Designing a minibinder against a PadR family regulator

The surface this binder covered, on a PadR family transcriptional regulator, was made mostly of helices, along with a short loop. It mixed nonpolar side chains with charged and polar ones, and the binder, 63 residues long, laid two helices across it.

Target sequence: MGKQATEMLKGALEGIVLGILSDRAAYGYEITAWLRDQGFADIAEGTIYALLLRIEQRGYVDVVKEPSEKGPPRKVYTLNSAGARTLDEFWGNWSFLAERIEQLRTRVDAPPTDTIRTPTPRIEGEHS

Starting binder: SLADIVIASLTAAAKEFEAYLREKRAARGEDSDDEEEELEIINKGYDKMQESFAKYFFDLLNS

Structure prediction before any mutation:
């Protein structure tokens, strides 16, 4: 049960990158620039390219190499149908988790008092 | 906000991933051009990063 919350959070960085690609195809440097604009300024460019290599290997994007006037060809990343399905699943998991967290923090209603409460999973290892 | 918690916790986890990659690349030297080996390193580090992200996320959520 605790592992389900962790599983819902997995792939967050991948999901963000796939989300960027859902608007349009992009070069790696454009993905990096967007991440920095969103507050991920401390993530090194080499780390983002490592992530993109993983995403390509996982089959979530199609890659086209374009000639560069200087240096090696540049990769253009395009979200494919498998990547789009993965992105939809990720956002669904986040939406569900975010809704559950909001309910806990806002006390939506005062249900009948019970002595049994299991609001958070215990299997996740470290608790907050 | 939830977005602030995501950004902070994911950034912290990503910095651990970055340090891991830097360490593994230094150990391989400048002749590392084996993509299969690079992917193996990346996948192991990414899995660890995801675990750290979840921990940091819930720690911040509960603070």
């Amino acid at each position: 049960m605790g592992k389900q919350a962790t599983e819902m959070l997995k792939g967050a960085l991948e999901g963000i990158v796939l989300g960027i690609l859902s608007d349009r195809a992009a070069y790696g440097y454009e993905i990096t620039a967007w991440l920095r604009d969103q507050g991920f300024a401390d993530i090194a460019e080499g780390t983002i390219y490592a992530l993109l290599l993983r995403i390509e290997q996982r089959g979530y994007v199609d890659v086209v190499k374009e000639p560069s006037e200087k240096g090696p060809p540049r990769k253009v990343y395009t979200l494919n149908s498998a990547g789009a399905r993965t992105l939809d699943e990720f956002w669904g998991n986040w939406s569900f988790l975010a809704e559950r967290i909001e309910q806990l923090r806002t006390r939506v209603d005062a249900p009948p008092t019970d002595t049994i409460r299991t609001p958070t999973p215990r299997i996740e290892g470290e608790h907050s | 906000s939830l977005a602030d918690i995501v950004i902070a916790s994911l950034t912290a986890a990503a910095k651990e991933f970055e340090a891991y990659l830097r360490e593994k690349r230094a150990a391989r030297g400048e002749d590392s051009d084996d993509e299969e080996e690079e992917l193996e390193i990346i996948n192991k580090g990414y899995d660890k990063m995801q675990e750290s992200f979840a921990k940091y996320f819930f720690d911040l959520l509960n603070s």

All structures and binding outcomes here were computed, and none was measured in an assay. Each variant was made from the best design up to that point, called the parent sequence.

The first variant was K15E/F53H/F58D. The binder's Lys15 had formed a salt bridge with the target's Asp42, while Phe53 lay against target Leu9 and Ala12, and Phe58 against Ala5 and Leu9. With these swaps, predicted binding went down, and the parent sequence stayed. Glu15 put a negative charge beside Asp42, His53 only grazed Leu9, and Asp58 met target Gly2 instead. Repulsion and lost nonpolar contact were both plausible causes.

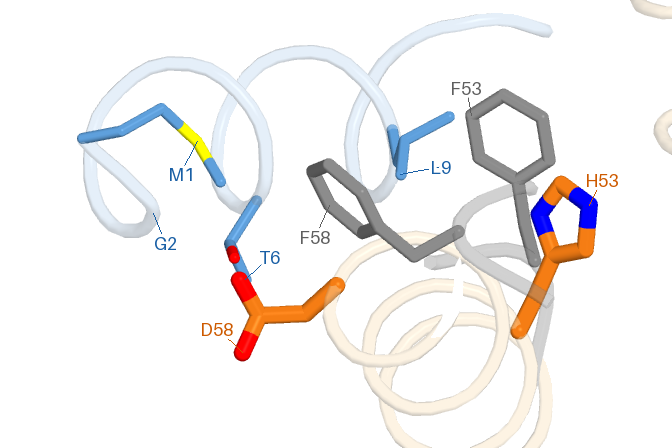
F58D and F53H near target Met1, Gly2, Thr6 and Leu9, with the old binder laid onto the new pose, old side chains in gray, new ones in orange and target residues in blue. Here and below, any dashes link polar atoms that lie close in one sampled model; only those that persist from model to model count as bonds in the text.

I7K/I42E/N43W changed Ile7, which touched target Gly39 and Phe40; Ile42, which touched target Ala50 and Leu53; and Asn43, which hydrogen-bonded to target Arg54. In this variant, the binder's modelled hold was far weaker. It could not be placed reliably, so there were no new contacts to read. Charges at two nonpolar contacts may have been costly, as may the bulk of tryptophan.

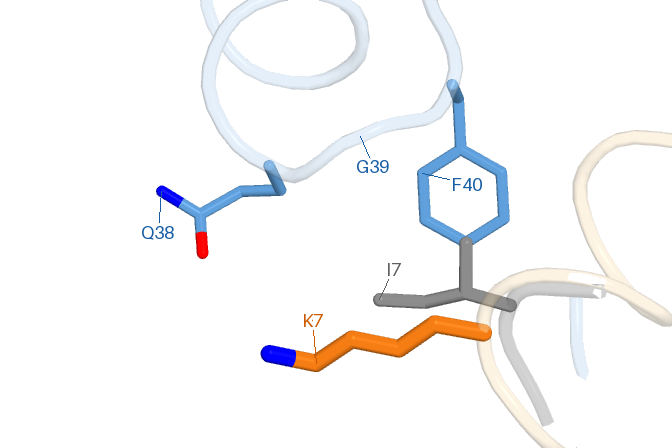
I7K beside target Gln38, Gly39 and Phe40, with the variant laid onto the earlier design's pose.

Next came E38D/F57Y/L61F. Glu38 had only brushed target Leu53, Phe57 sat against target Leu9 and Ile101, and Leu61 touched Ile101 while its backbone hydrogen-bonded to target Arg105. Where these swaps were made, computed affinity slipped. Tyr57 kept only Leu9, and neither Asp38 nor Phe61 had a lasting partner. Losing both contacts with Ile101 probably loosened the end of the binder's second helix.

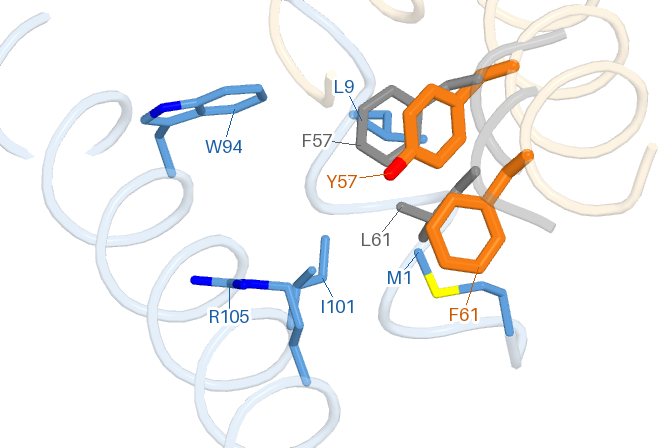
F57Y and L61F with target Met1, Leu9, Trp94, Ile101 and Arg105.

L21Y/Y46D/L61W changed Leu61 again, along with Leu21, which skimmed target Thr47 and Ala50, and Tyr46. That tyrosine lay against target Glu14, Leu51 and Arg54 and hydrogen-bonded to the Glu14 backbone. Introduced together, the swaps were a large setback for predicted binding. No dependable bound arrangement emerged, and the loss of the tyrosine ring could not be separated from the added bulk at the other two sites.

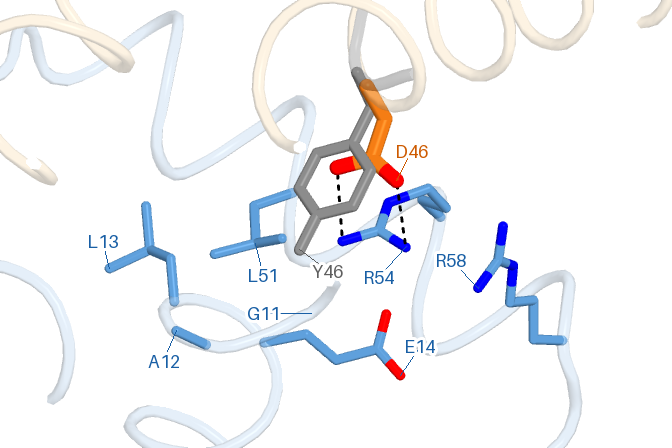
Y46D among target residues including Glu14, Leu51 and Arg54.

N43M replaced only the asparagine that hydrogen-bonded to target Arg54. Modelled binding was down against the parent sequence. Met43 touched target Ala50, Leu53 and Arg54, but the hydrogen bond was gone, and binder Leu39 and Met49 lost target Gln57 and Leu13, respectively. The extra nonpolar contact apparently did not make up for those losses.

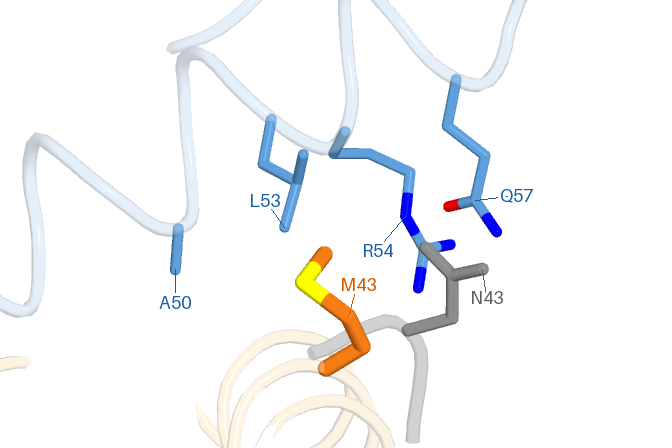
N43M beside target Ala50, Leu53, Arg54 and Gln57.

A54V enlarged a binder alanine that rested on target Thr6. In this variant, the predicted hold was essentially unchanged, and the swap was not kept. Val54 reached target Leu9 as well as Thr6, but contacts elsewhere with target Ala5, Gly11 and Ile43 dropped away, so gains and losses may have cancelled.

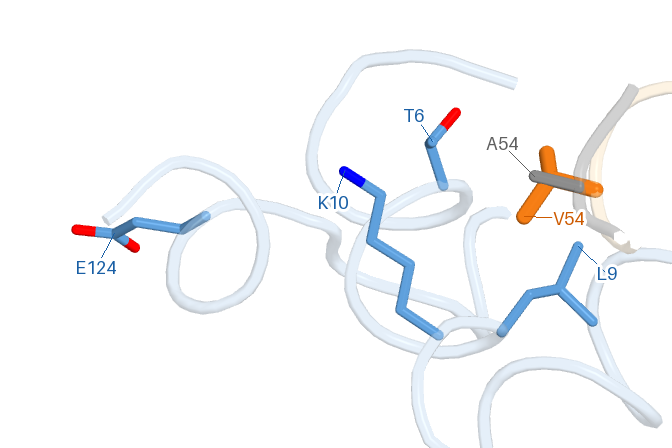
A54V with target Thr6, Leu9, Lys10 and Glu124.

F17N exchanged a ring on the binder's first helix, lying against target Thr47, for a small polar amide. Where this swap was made, expected affinity fell steeply, and the binder had no well-defined position on the target. Because nothing else was changed, the result suggested that a large nonpolar side chain here helped anchor the interface.

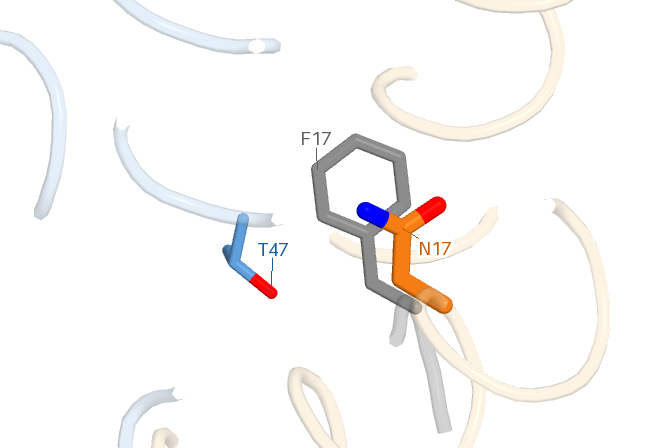
F17N next to target Thr47.

Y46D was then tried alone, replacing the tyrosine that met target Glu14, Leu51 and Arg54. Introduced by itself, it was a setback for computed binding. Asp46 formed a salt bridge with Arg54 but reached neither of the other two, and binder Met49 lost target Leu13. A charge pair seemed a poor substitute for the broad ring. The drop was smaller than with L21Y/Y46D/L61W, implying that one or both companion swaps had added to that loss.

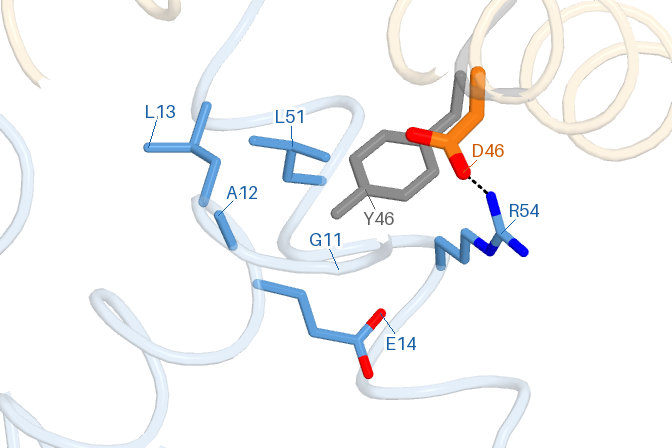
Y46D with target Gly11, Ala12, Leu13, Glu14, Leu51 and Arg54.

E51D shortened a glutamate on the binder's second helix that had no consistent contact with the target. Predicted binding was flat, and the parent sequence stayed. Asp51 found no regular partner either, and keeping the same charge at an unengaged position probably changed little.

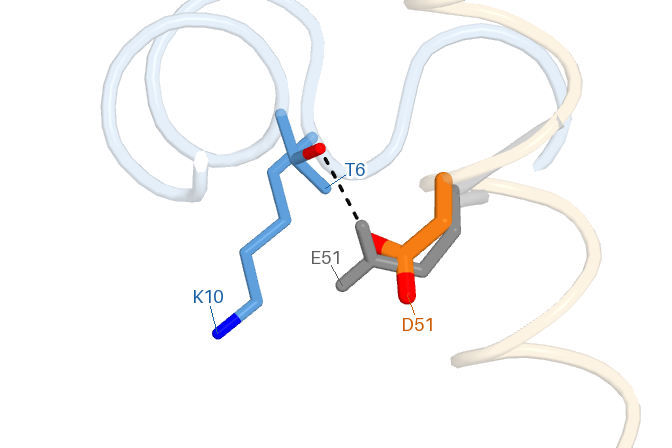
E51D with target Thr6 and Lys10.

F17W put a larger ring system in place of the phenylalanine that touched target Thr47. In this variant, the binder's modelled hold was stronger, and it became the parent sequence. Trp17 kept Thr47 and extended to Ala50 and Leu51 on the same target helix. Read alongside F17N, this suggested that the site rewarded a broad aromatic surface able to span a helical turn.

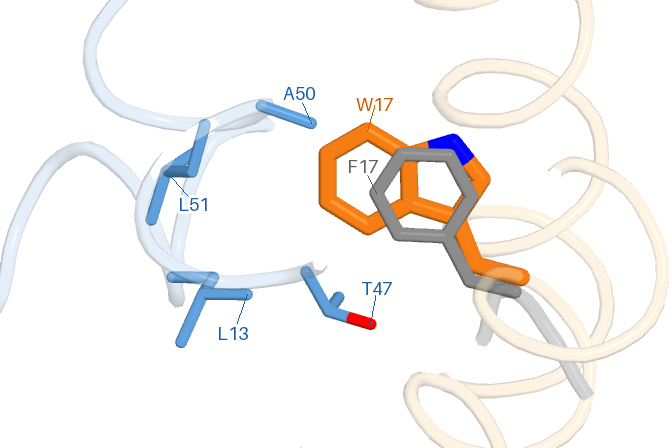
F17W with target Leu13, Thr47, Ala50 and Leu51.

T11S/A14L/L39M was made with Trp17 in place. Binder Thr11 had lightly touched the target loop at Gly39, Phe40, Asp42 and Ile43, Ala14 had met Ile43, and Leu39 lay against target Leu53 and Gln57. With these swaps, predicted affinity climbed, and all three were carried forward. Ser11 grazed only Gly39 and Phe40, Leu14 settled against Phe40, and Met39 kept the leucine's partners. Elsewhere, binder Gln50 gained a hydrogen bond to the target's Lys10 backbone, while Tyr46 lost its backbone hydrogen bond and its contact with Leu51. Better nonpolar cover of Phe40 was one possible reason, but no swap was tested alone.

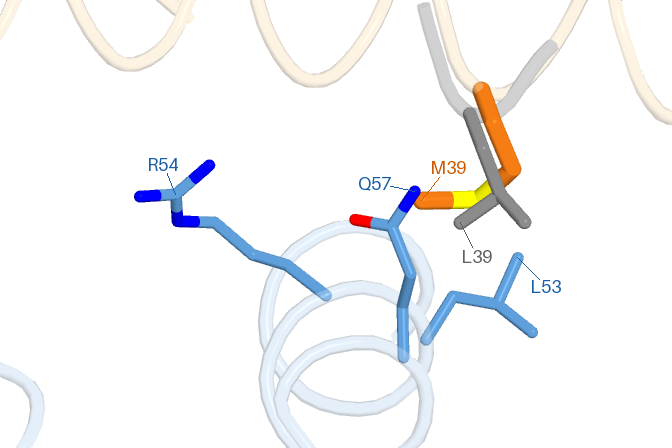
L39M beside target Leu53, Arg54 and Gln57.

L14Y/R25Y/N62M changed the new leucine against target Phe40, plus two binder residues without regular target partners. The combination was neutral for computed binding and was not adopted. Tyr14 touched target Phe40 and Ile43 and hydrogen-bonded to Asp42, Met62 reached target Met1, and Tyr25 stayed unengaged. The contacts did not explain why these additions brought no benefit.

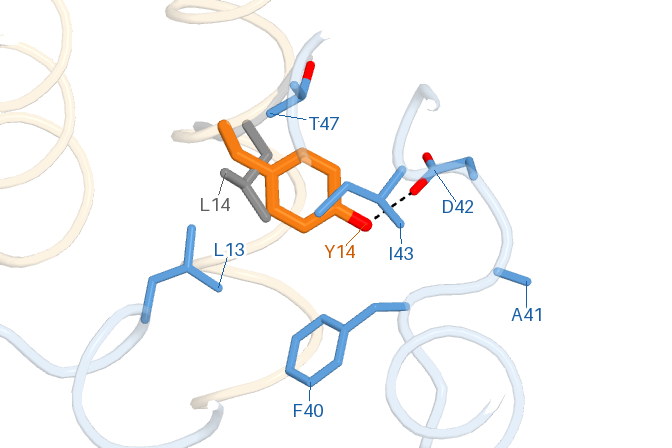
L14Y among target residues including Phe40, Asp42 and Ile43.

W17F/E18D/F58L changed Trp17, which spanned target Thr47, Ala50 and Leu51; Glu18, which lay against target Ala44; and Phe58, by now only skimming target Ala5, Thr6 and Leu9. Predicted binding went down against the parent sequence. Phe17 reached only Thr47, Asp18 hydrogen-bonded to that threonine, and Leu58 rested on Leu9. Given the earlier F17W result, the smaller ring was the likeliest cause.

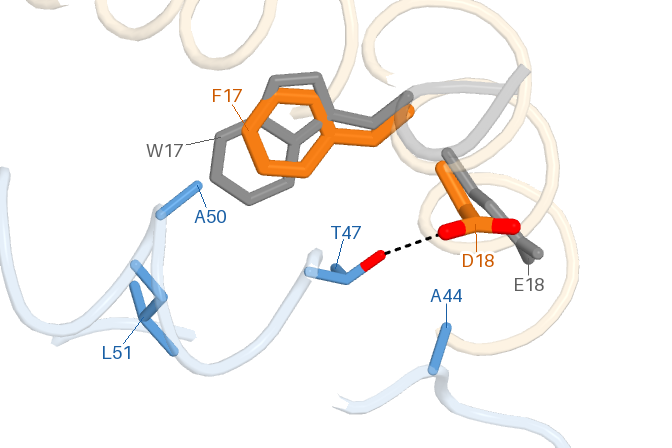
W17F and E18D with target Ala44, Thr47, Ala50 and Leu51.

E18D alone shortened the glutamate beside target Ala44. In this variant, the expected hold was about the same, so Glu18 stayed. Asp18 kept Ala44 and added a hydrogen bond to target Thr47, while binder Tyr46 lost contact with target Glu14. Either acid seemed acceptable, which pointed to the other swaps as the source of the previous variant's loss.

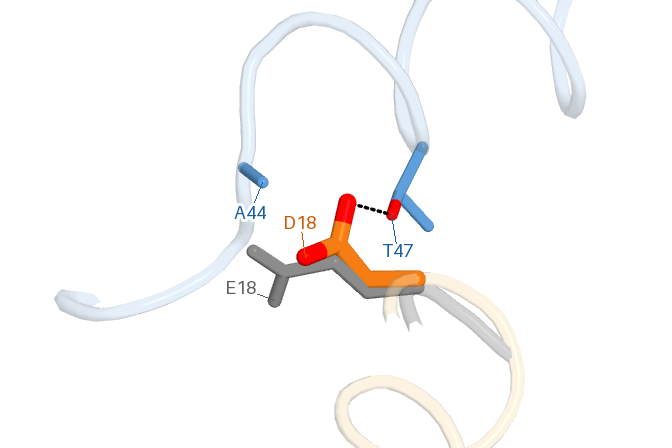
E18D beside target Ala44 and Thr47.

V6D/L21N/F58Y altered Val6, which sat against target Trp94, and two residues with only glancing contacts: Leu21 near target Gly46, Thr47 and Ala50, and Phe58 near target Ala5, Thr6 and Leu9. Where these swaps were made, modelled affinity dropped sharply, and the binder's placement became uncertain. All three made nonpolar positions more polar. A charge against Trp94 was a reasonable suspect, though it was never isolated.

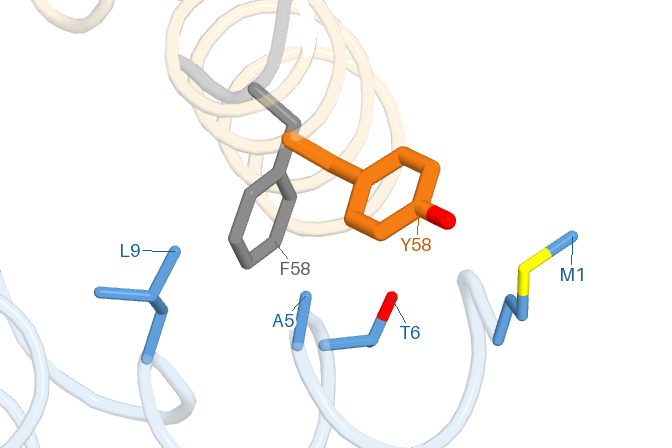
F58Y with target Met1, Ala5, Thr6 and Leu9.

E18I replaced the glutamate against target Ala44 with a branched, nonpolar side chain. Introduced into this binder, it was a large setback for predicted binding. Ile18 touched target Ala44 and Gly46, and the binder shifted on the target. Since aspartate had been tolerated, the site may have needed an acidic or polar group, or lacked room for branching so near the backbone.

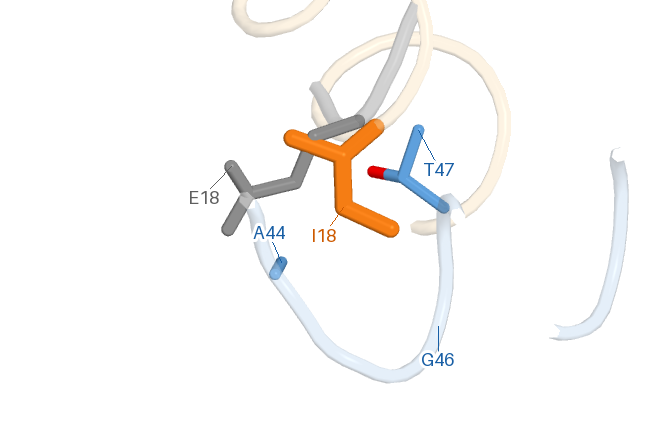
E18I with target Ala44, Gly46 and Thr47.

The best design overall was T11S/A14L/F17W/L39M. It was predicted to bind far better than the starting binder, and its interface was modelled with confidence.

Final binder: SLADIVIASLSAALKEWEAYLREKRAARGEDSDDEEEEMEIINKGYDKMQESFAKYFFDLLNS

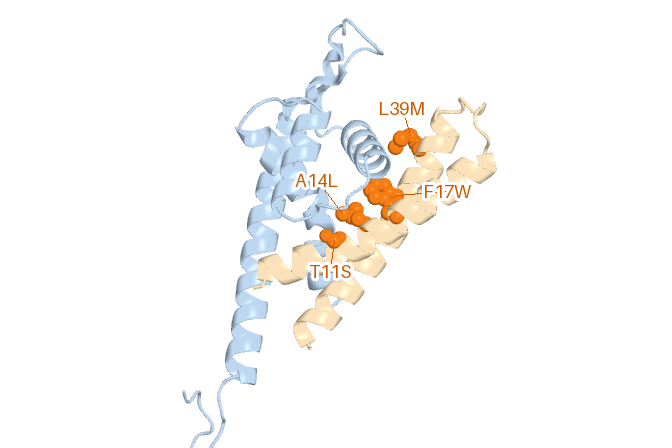
The whole final complex, with the target in pale blue, the binder in pale orange and side chains that differ from the start as orange spheres.

Against this target, the predictions favored a largely nonpolar binding face with a few polar residues in particular places. On the binder's first helix, the clearest preference was a large aromatic at position 17, with tryptophan covering target Thr47, Ala50 and Leu51, and either acid beside it at position 18. Leu2 and Val6 covered target Trp94, while Ile7, Leu10 and Leu14 gathered around target Phe40. Ser11, Leu14 and Met39 were supported only as a set.

On the second helix, the predictions favored a hydrogen-bonding asparagine at 43 and a tyrosine ring at 46, both meeting target Arg54. Nonpolar Met39 and Ile42 covered target Leu53, and Phe53, Phe57 and Leu61 covered the patch around target Leu9 and Ile101, though these positions were changed only in combination. The swaps to avoid were those that shrank the rings at 17 or 46, made 18 or 43 nonpolar, or, judging from combined variants, put charges on the nonpolar face or an acid beside target Asp42. An added contact or hydrogen bond was not in itself enough to improve predicted binding.